# Nanobody design against a Xylella fastidiosa TrbG/VirB9 family P-type conjugative transfer protein

Target sequence: DYVVSGSARWKPVRVYNDGRKTIIEMPSKMQQSEAPALLVVHKDASLFKDDETQMVNYRVQDARYIVDTIFDKAILVSGVGSSQQKVTITRGN

Starting nanobody, numbered sequentially along the chain: QVQLVETGGGSVQAGDSLTLSCAASERNVIIIKLGWYRQVPGKEREPVAALEVLLEKTNYADSVEGRFTISRDNAKNTMYLRMSSLKPEDTAVYYCAADVPIGQGKSEIYWGQGTQVTVSS

Folding the sequences together gives this model.
């Protein structure tokens, strides 16, 4: 159902939803200091007619992100400058 | 905390070009969106152009598409708005803004103080 792209060491190992929430399972050895920020990509919720990133409500428990919505595309980002890493999650059919 | 400073405003004639600059004071934050907004007295501030940083996509309001270009120089931590074919209706105070994650699914929008652009005739 989901395609995960990117090369970060904290790349999700599994992504699924239960019809209401999305669960993003991170590697069990991911350290708290590595925890990326999650942004959901939406098409045209404003004057601009192209994709926009938005913050969504989520919580992190036991190396899982519990996201209070189902999304088609999301980005996980950690770090700044040359150390920044980005992983993209896309929902398939 | 991010401080944004706009420069490059001024008075020009219709048809002229101007480039606005927005310099950011902080380099150790993740910026997810950069944008230019404008405000005419008595009206609400409206979006003009945005750079979706993580998507590497630019978005424009219909009224400026094809005439304005947003860009960023990461080395200088500076964003630009190149405005060409200016019209009197482009007259406004222009603000730059940066959207910055502050933790746990929340973000904060930081605004500059604005720079006046006036287009005559």
């Amino acid at each position: 159902d989901y395609v995960v792209s990117g090369s970060a060491r904290w790349k999700p190992v599994r992504v699924y939803n239960d019809g209401r929430k999305t669960i993003i399972e991170m590697p069990s050895k991911m350290q708290q200091s590595e925890a990326p920020a999650l942004l959901v990509v939406h098409k045209d919720a404003s004057l601009f007619k192209d994709d926009e990133t938005q913050m969504v409500n989520y919580r992190v428990q036991d190396a899982r992100y519990i996201v209070d919505t189902i999304f088609d595309k999301a980005i996980l980002v950690s770090g700044v400058g040359s150390s920044q890493q980005k992983v993209t999650i896309t929902r398939g059919n | 905390q991010v401080q944004l400073v706009e420069t490059g405003g001024g008075s020009v004639q219709a048809g002229d070009s101007l480039t606005l600059s927005c310099a950011a004071s902080e380099r150790n934050v993740i910026i997810i969106k950069l944008g230019w907004y404008r405000q005419v007295p008595g009206k609400e501030r409206e979006p003009v152009a945005a750079l979706e940083v993580l998507l590497e996509k630019t978005n424009y309001a219909d009224s400026v598409e094809g005439r304005f270009t947003i860009s960023r120089d990461n080395a200088k931590n500076t964003m630009y708005l190149r405005m060409s074919s200016l019209k009197p209706e482009d007259t406004a105070v222009y603000y730059c803004a940066a959207d910055v994650p502050i933790g746990q699914g929340k973000s904060e929008i930081y605004w500059g103080q604005g720079t006046q652009v006036t287009v005559s005739s």

All structures and outcomes here are computed rather than measured, and real binding may differ.

## K33R/G105F

K33R/G105F is flagged as probably far tighter than the starting design. In CDR1, Lys33 forms a salt bridge with target Glu52, whereas Arg33 lies against that residue and hydrogen-bonds to the backbone of target Thr53. In CDR3, Gly105 only grazes the target, but Phe105 rests on its Asn57 and Tyr58, and binder Gln104 gains a hydrogen bond to the Tyr58 backbone. The ring plausibly covers surface that glycine leaves bare, though either mutation could supply the gain. This variant becomes the working design.

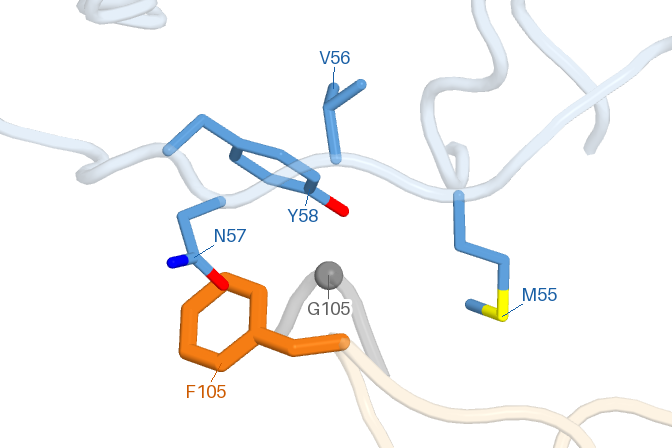
G105F beside target Met55, Val56, Asn57 and Tyr58, with the old side chain gray, the new one orange and target residues blue. Dashes in these pictures mark polar contacts in a single prediction; a bond that most other predictions lack is treated as absent in the text.

## Q104P/S107A/I109E

If Q104P/S107A/I109E is tested, it is expected to come out far behind the working design. The model cannot place it reliably on the target. Of these CDR3 residues, Gln104 lies against target Tyr58 and bonds to its backbone, Ser107 skims target Met55, and Ile109 has no consistent partner. The mutations may reshape the loop, but the cause is unresolved.

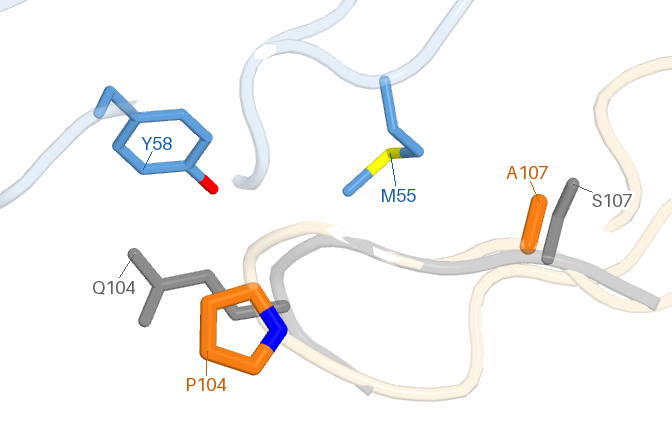
Q104P and S107A with target Met55 and Tyr58.

## I31Y/F105H

I31Y/F105H vs. the working design in predicted binding: a large advantage to the working design. CDR1 position 31 makes no lasting contact with either side chain. His105 stays against target Asn57 and Tyr58 and adds a hydrogen bond to the Val56 backbone, while binder Lys57 loses its salt bridge to target Asp50. A smaller, more polar ring may suit this patch less well, though the tyrosine could also contribute.

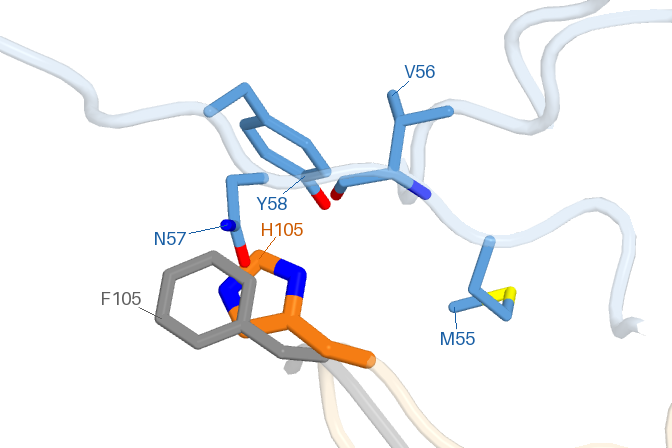
F105H with target Met55, Val56, Asn57 and Tyr58.

## I32Y/L55M

In the I32Y/L55M variant, modelled recognition of the target is much poorer than in the working design. No dependable complex emerges. Ile32 in CDR1 normally meets target Leu39 and Met55, and Leu55 in CDR2 nestles among target Val41, Asp51, Thr53 and Ile75. Both are compact, branched side chains on largely nonpolar strand surface, where a bulky tyrosine or a longer methionine may fit badly.

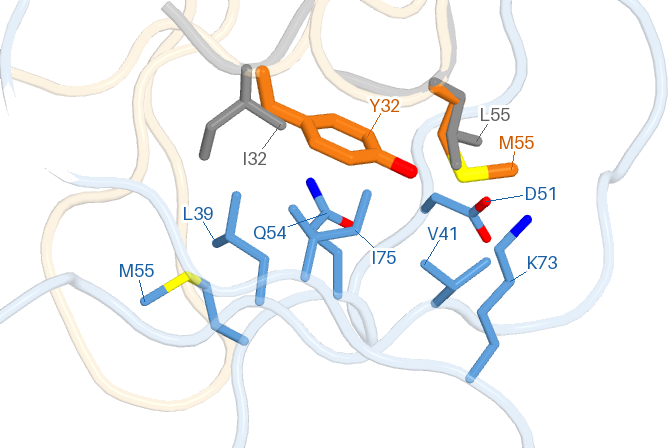
I32Y and L55M with target Leu39, Val41, Asp51, Met55 and Ile75.

## R33Y/L55F/N59H

For R33Y/L55F/N59H, the model expects binding to fall sharply. It finds no convincing way to dock the variant. Rings replace Arg33 at target Glu52 and Thr53, Leu55 at target Val41 and Ile75, and CDR2's Asn59 at target Phe48 and Asp50. Crowding is plausible, as is the loss of a positive charge beside an acidic residue, but these effects cannot be separated.

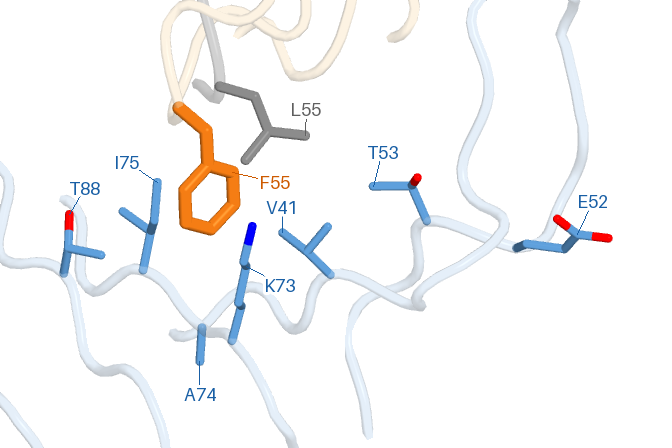
L55F with target Val41, Glu52, Thr53, Lys73 and Ile75.

## F105H/E108A

Predicted binding after F105H/E108A: greatly reduced. CDR3 position 108 has no stable contact before or after. His105 hydrogen-bonds to the backbone of target Val56 and Tyr58 but no longer lies against Asn57. Binder Leu55 also shifts from target Ile75 toward Glu52. Histidine has now fared badly alongside different mutations, which suggests that its hydrogen bonds do not make up for phenylalanine's nonpolar face.

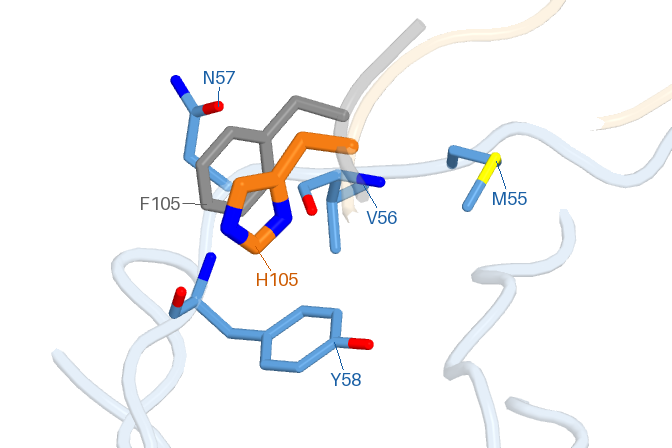
F105H beside target Met55, Val56, Asn57 and Tyr58.

## R33K/L55Y/G103F

R33K/L55Y/G103F is flagged as probably far looser than the working design. Its position on the target is uncertain. Lys33 is compatible with docking in the starting design, so suspicion falls more on the new rings. Tyr55 may be too large for leucine's place by target Val41 and Ile75, and Phe103 may restrict CDR3 where a flexible glycine brushes target Met55.

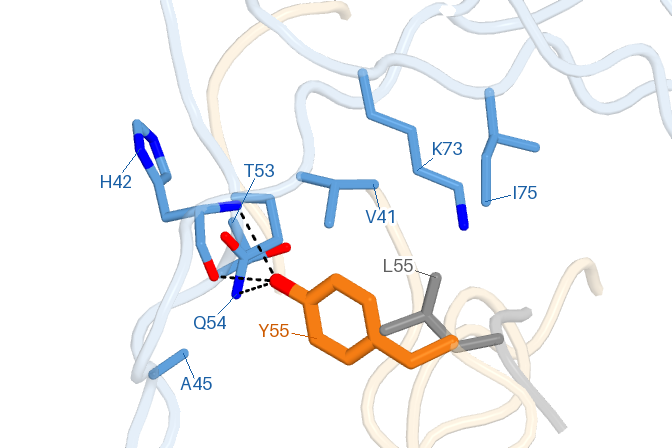
L55Y with target Val41, His42, Thr53, Lys73 and Ile75.

## I31Y/Q104P

If I31Y/Q104P is tested, it is predicted to come out ahead of the working design. The contacts do not readily explain this. Tyr31 has no regular partner, and Pro104 gives up glutamine's hydrogen bond, only skimming target Met55 and Tyr58. Binder Asn28 gains contact with target Val80, while binder Tyr37 leaves target Leu47. Proline may stiffen CDR3 usefully. Both mutations are carried forward, and their earlier losses evidently depend on the mutations accompanying them.

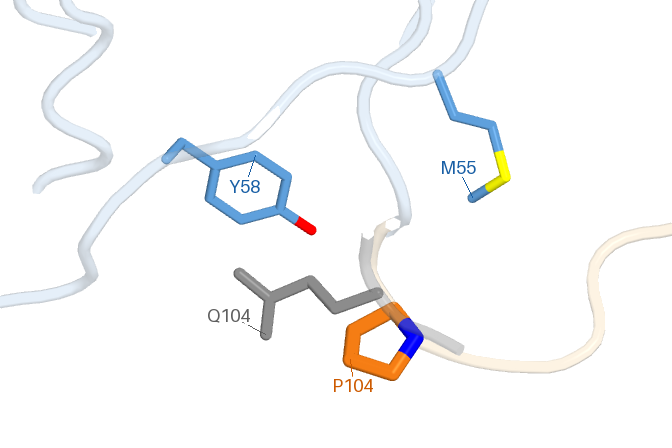
Q104P with target Met55 and Tyr58.

## N59Y/K106F

N59Y/K106F vs. the working design in computed binding: a wide advantage to the working design. Tyr59 keeps asparagine's contacts with target Phe48 and Asp50 and adds a hydrogen bond to the Asp51 backbone, but binder Lys57 loses its salt bridge to Asp50. CDR3 position 106 stays at the fringe of target Met55. The tyrosine may disturb the acidic loop, or Phe106 may leave a hydrophobic ring exposed.

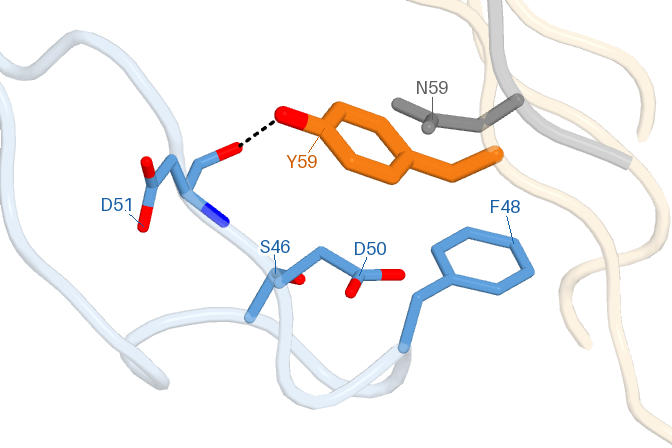
N59Y with target Ser46, Phe48, Asp50 and Asp51.

## I32L/R33G

In the I32L/R33G variant, predicted recognition of the target is far poorer than in the working design. The model settles on no reliable complex. Glycine removes the side chain that pairs with target Glu52 and bonds to the Thr53 backbone, and may also loosen CDR1. Leucine keeps position 32 nonpolar but changes the branching offered to target Leu39 and Met55.

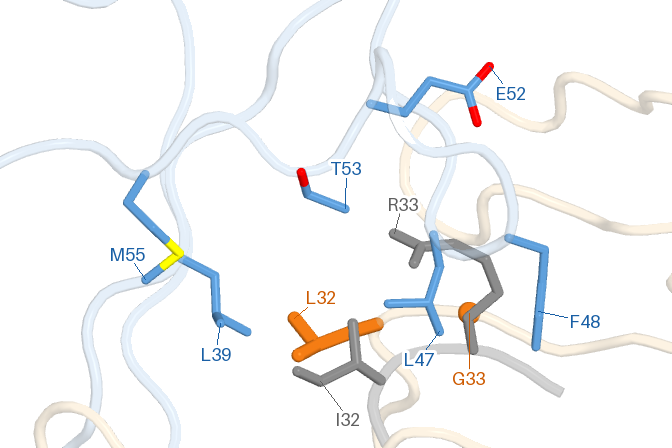
I32L and R33G with target Leu39, Glu52, Thr53 and Met55.

## R33G/A50L

For R33G/A50L, the model expects a steep fall in binding. Docking is again uncertain. Ala50 in CDR2 sits against target Phe48, where leucine would need more room. The shared loss of Arg33 in this variant and the previous one points to its contacts with target Glu52 and Thr53, although glycine is never tried alone.

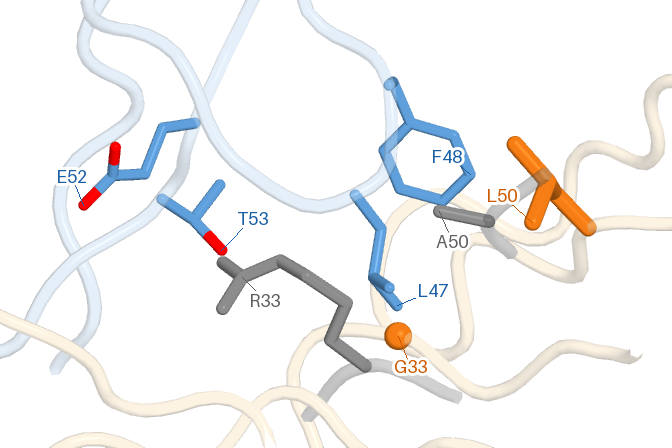
R33G and A50L with target Leu47, Phe48, Glu52 and Thr53.

## L55D/N59R

Expected binding after L55D/N59R: much reduced. The variant cannot be placed with any assurance. Aspartate takes away leucine's nonpolar contact with target Val41 and puts negative charge near target Asp51, a likely source of repulsion. Arg59 could in principle pair with target Asp50, but it is much longer than the asparagine it replaces and does not rescue the variant.

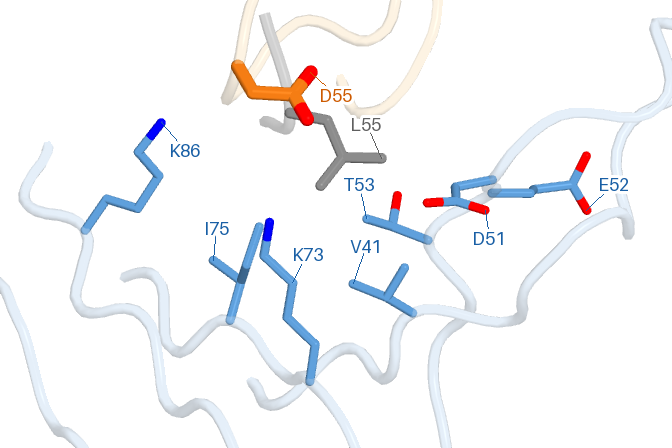
L55D, with the variant laid onto the earlier design's pose, beside target Val41, Asp51, Glu52, Thr53 and Ile75.

## N28G/L54I

N28G/L54I is flagged as probably much looser than the working design. No trustworthy arrangement of the chains emerges. Gly28 removes the CDR1 side chain that meets target Val80. Leu54 in CDR2 lies against target Leu39, Ile75, Val77 and Lys86, with a backbone hydrogen bond to Lys86. Isoleucine branches closer to the backbone and may fill this space less well.

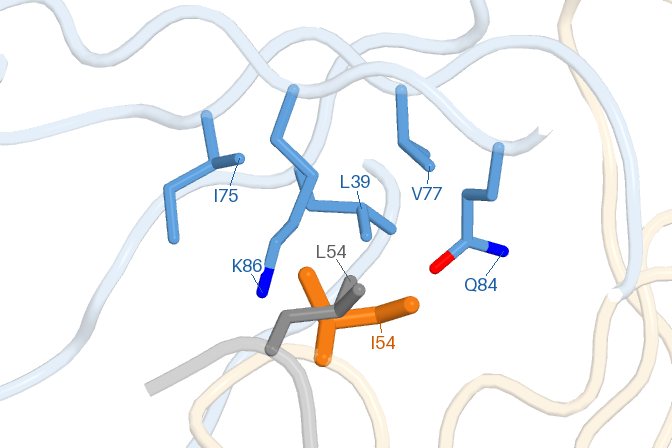
L54I with target Leu39, Ile75, Val77, Gln84 and Lys86.

## A50I/L54I

If A50I/L54I is tested, the prediction is that it comes out behind the working design. Ile50 still meets target Phe48. Ile54 keeps target Leu39, Ile75 and the backbone bond to Lys86, but no longer rests against Val77 or Lys86. Binder Asn28 also leaves target Val80, although Pro104 gains a backbone bond to target Tyr58. Isoleucine at 54 therefore permits docking but appears to fit less fully than leucine.

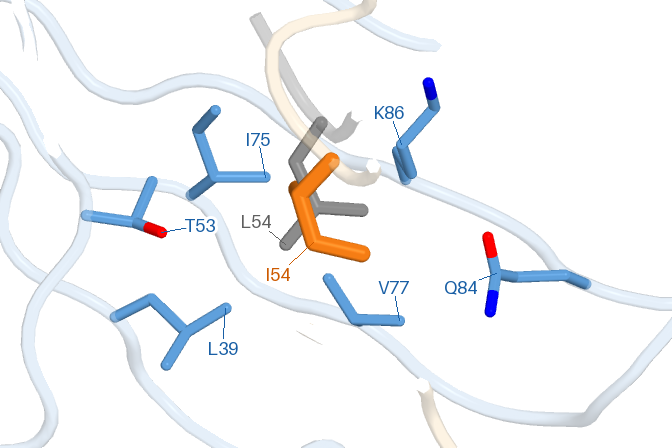
L54I beside target Leu39, Thr53, Ile75, Val77 and Lys86.

## R33K/P104R/F105Q

R33K/P104R/F105Q vs. the working design in modelled binding: advantage to the working design. Lys33 keeps the salt bridge to target Glu52 but lacks arginine's bond to the Thr53 backbone. Arg104 reaches toward target Ala35 and Ala37 without settling. Gln105 lies along target Val56, Asn57 and Tyr58 and bonds to the Tyr58 backbone. As with histidine, polar bonding may be a poor trade for the phenyl ring, though the other mutations could share the cost.

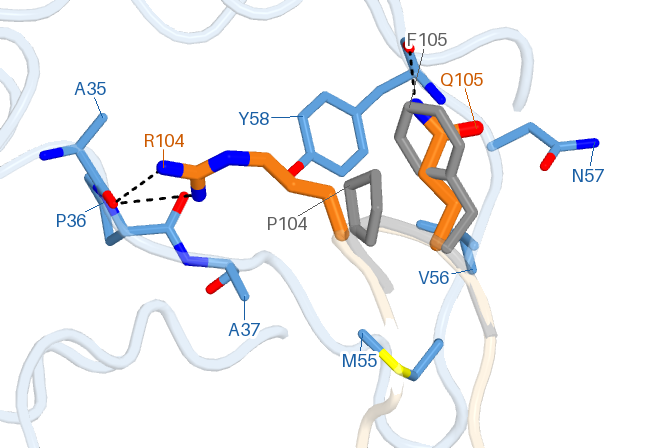
P104R and F105Q with target Ala35, Ala37, Met55, Val56, Asn57 and Tyr58.

## V29H/P101W

In the V29H/P101W variant, computed recognition of the target is far poorer than in the working design. CDR1 position 29 only brushes target Val80 with either residue. In CDR3, Pro101 rests on target Met55, whereas Trp101 meets Ala37 instead, and binder Ile32 also loses Met55. The large indole may disturb how the two loops sit together on the target.

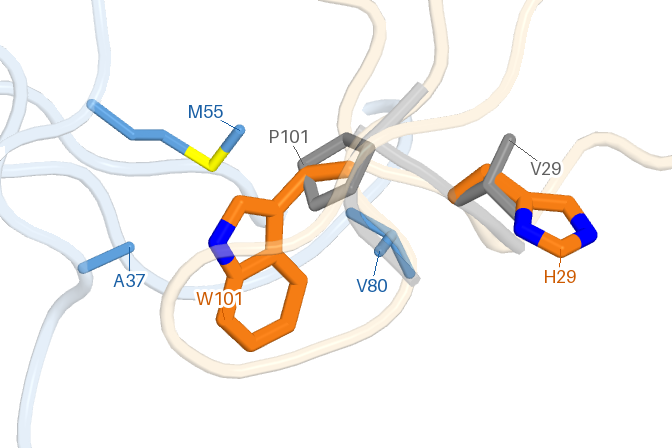
V29H and P101W with target Ala37, Met55 and Val80.

## D99E/P101L/K106A

For D99E/P101L/K106A, the model expects binding to rise. Leu101 keeps proline's contact with target Met55, Glu99 has no steady partner, and Ala106 remains peripheral. Binder Phe105 gains target Val56 and binder Ser107 gains Met55, while Ile32 loses Met55 and Leu54 loses target Leu39. CDR3 seems to settle more closely on the target, though no single mutation can be credited. All three join the working design.

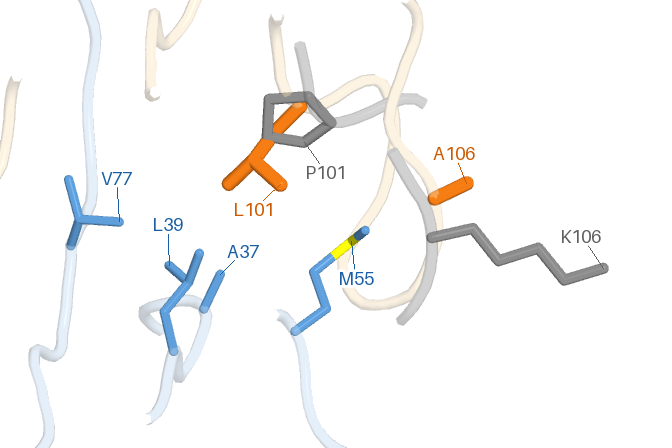
P101L and K106A with target Ala37, Leu39, Met55 and Val77.

## N28T/L101W

Predicted binding after N28T/L101W: strongly reduced. Thr28 only grazes target Val80, which asparagine contacts fully. Trp101 spreads over target Ala37, Leu39 and Met55, and binder Pro104 comes against target Tyr58, but binder Ser107 loses Met55. Both tryptophan variants pull a neighboring binder residue off Met55, which suggests the ring is too bulky despite its reach.

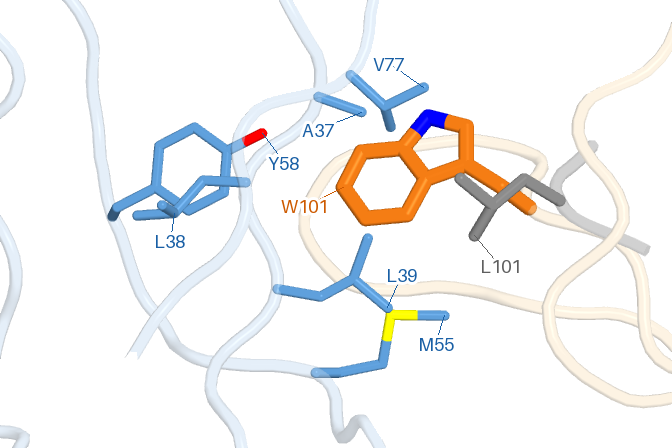
L101W with target Ala37, Leu39, Met55, Tyr58 and Val77.

## N28R/R33N/S107T

N28R/R33N/S107T is flagged as probably looser than the working design. Arg28 and Thr107 keep their predecessors' contacts with target Val80 and Met55, respectively. Asn33, short and uncharged, loses arginine's hold on target Glu52 and Thr53, which is the likeliest cause. Binder Phe105 also leaves target Val56, and a new salt bridge from binder Lys57 to target Asp51 does not offset the losses.

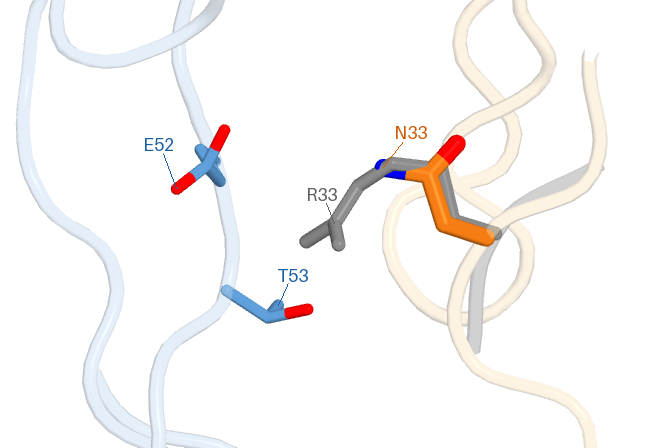
R33N with target Glu52 and Thr53.

## The resulting design

The best design overall carries I31Y/K33R/D99E/P101L/Q104P/G105F/K106A. It is predicted to bind far better than the starting nanobody, and the model is confident of its interface.

Final sequence: QVQLVETGGGSVQAGDSLTLSCAASERNVIYIRLGWYRQVPGKEREPVAALEVLLEKTNYADSVEGRFTISRDNAKNTMYLRMSSLKPEDTAVYYCAAEVLIGPFASEIYWGQGTQVTVSS

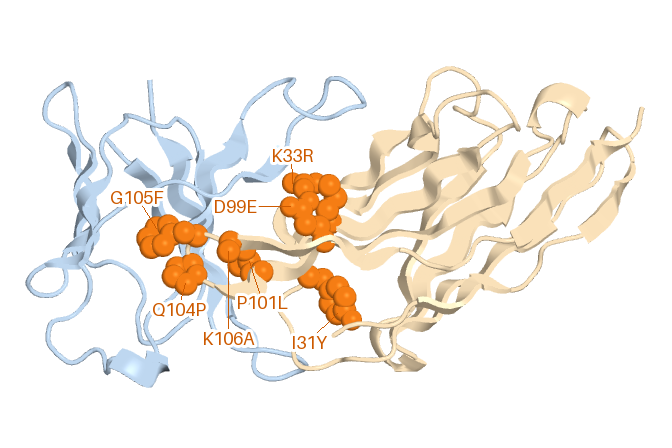
The whole final complex, with the target pale blue, the binder pale orange and side chains that differ from the start as orange spheres.

## What the target wants from a binder

The predictions favor medium-sized aliphatic side chains on the target's strands: binder Ile30 and Ile32 against Val77 and Leu39, Leu54 against Ile75 and Val77, and Leu55 against Val41 and Ile75. Every variant that replaces Ile32 or Leu55 loses reliable docking, even with leucine at 32 or methionine at 55.

The target's acidic stretch appears to suit long, positive side chains in particular places. Binder Arg33 reaches target Glu52 and Thr53, and binder Lys57 pairs with target Asp50. Binder Glu52 also hydrogen-bonds to Thr53 despite the nearby like charge, and binder Glu56 pairs with target Lys86. Target Phe48 is met by binder Pro47, Ala50 and Asn59, and target Val80 by binder Asn28. No variant improves on these residues.

In CDR3, the model favors a nonpolar ring at 105 over target Val56, Asn57 and Tyr58, with leucine at 101 against target Met55.

The predictions argue against tryptophan at 101, polar replacements at 105, rings or negative charge at 55, isoleucine at 54 and short residues at 33. An extra hydrogen bond often accompanies a poorer prediction. Since every variant combines mutations, these preferences are inferences, strongest where they recur.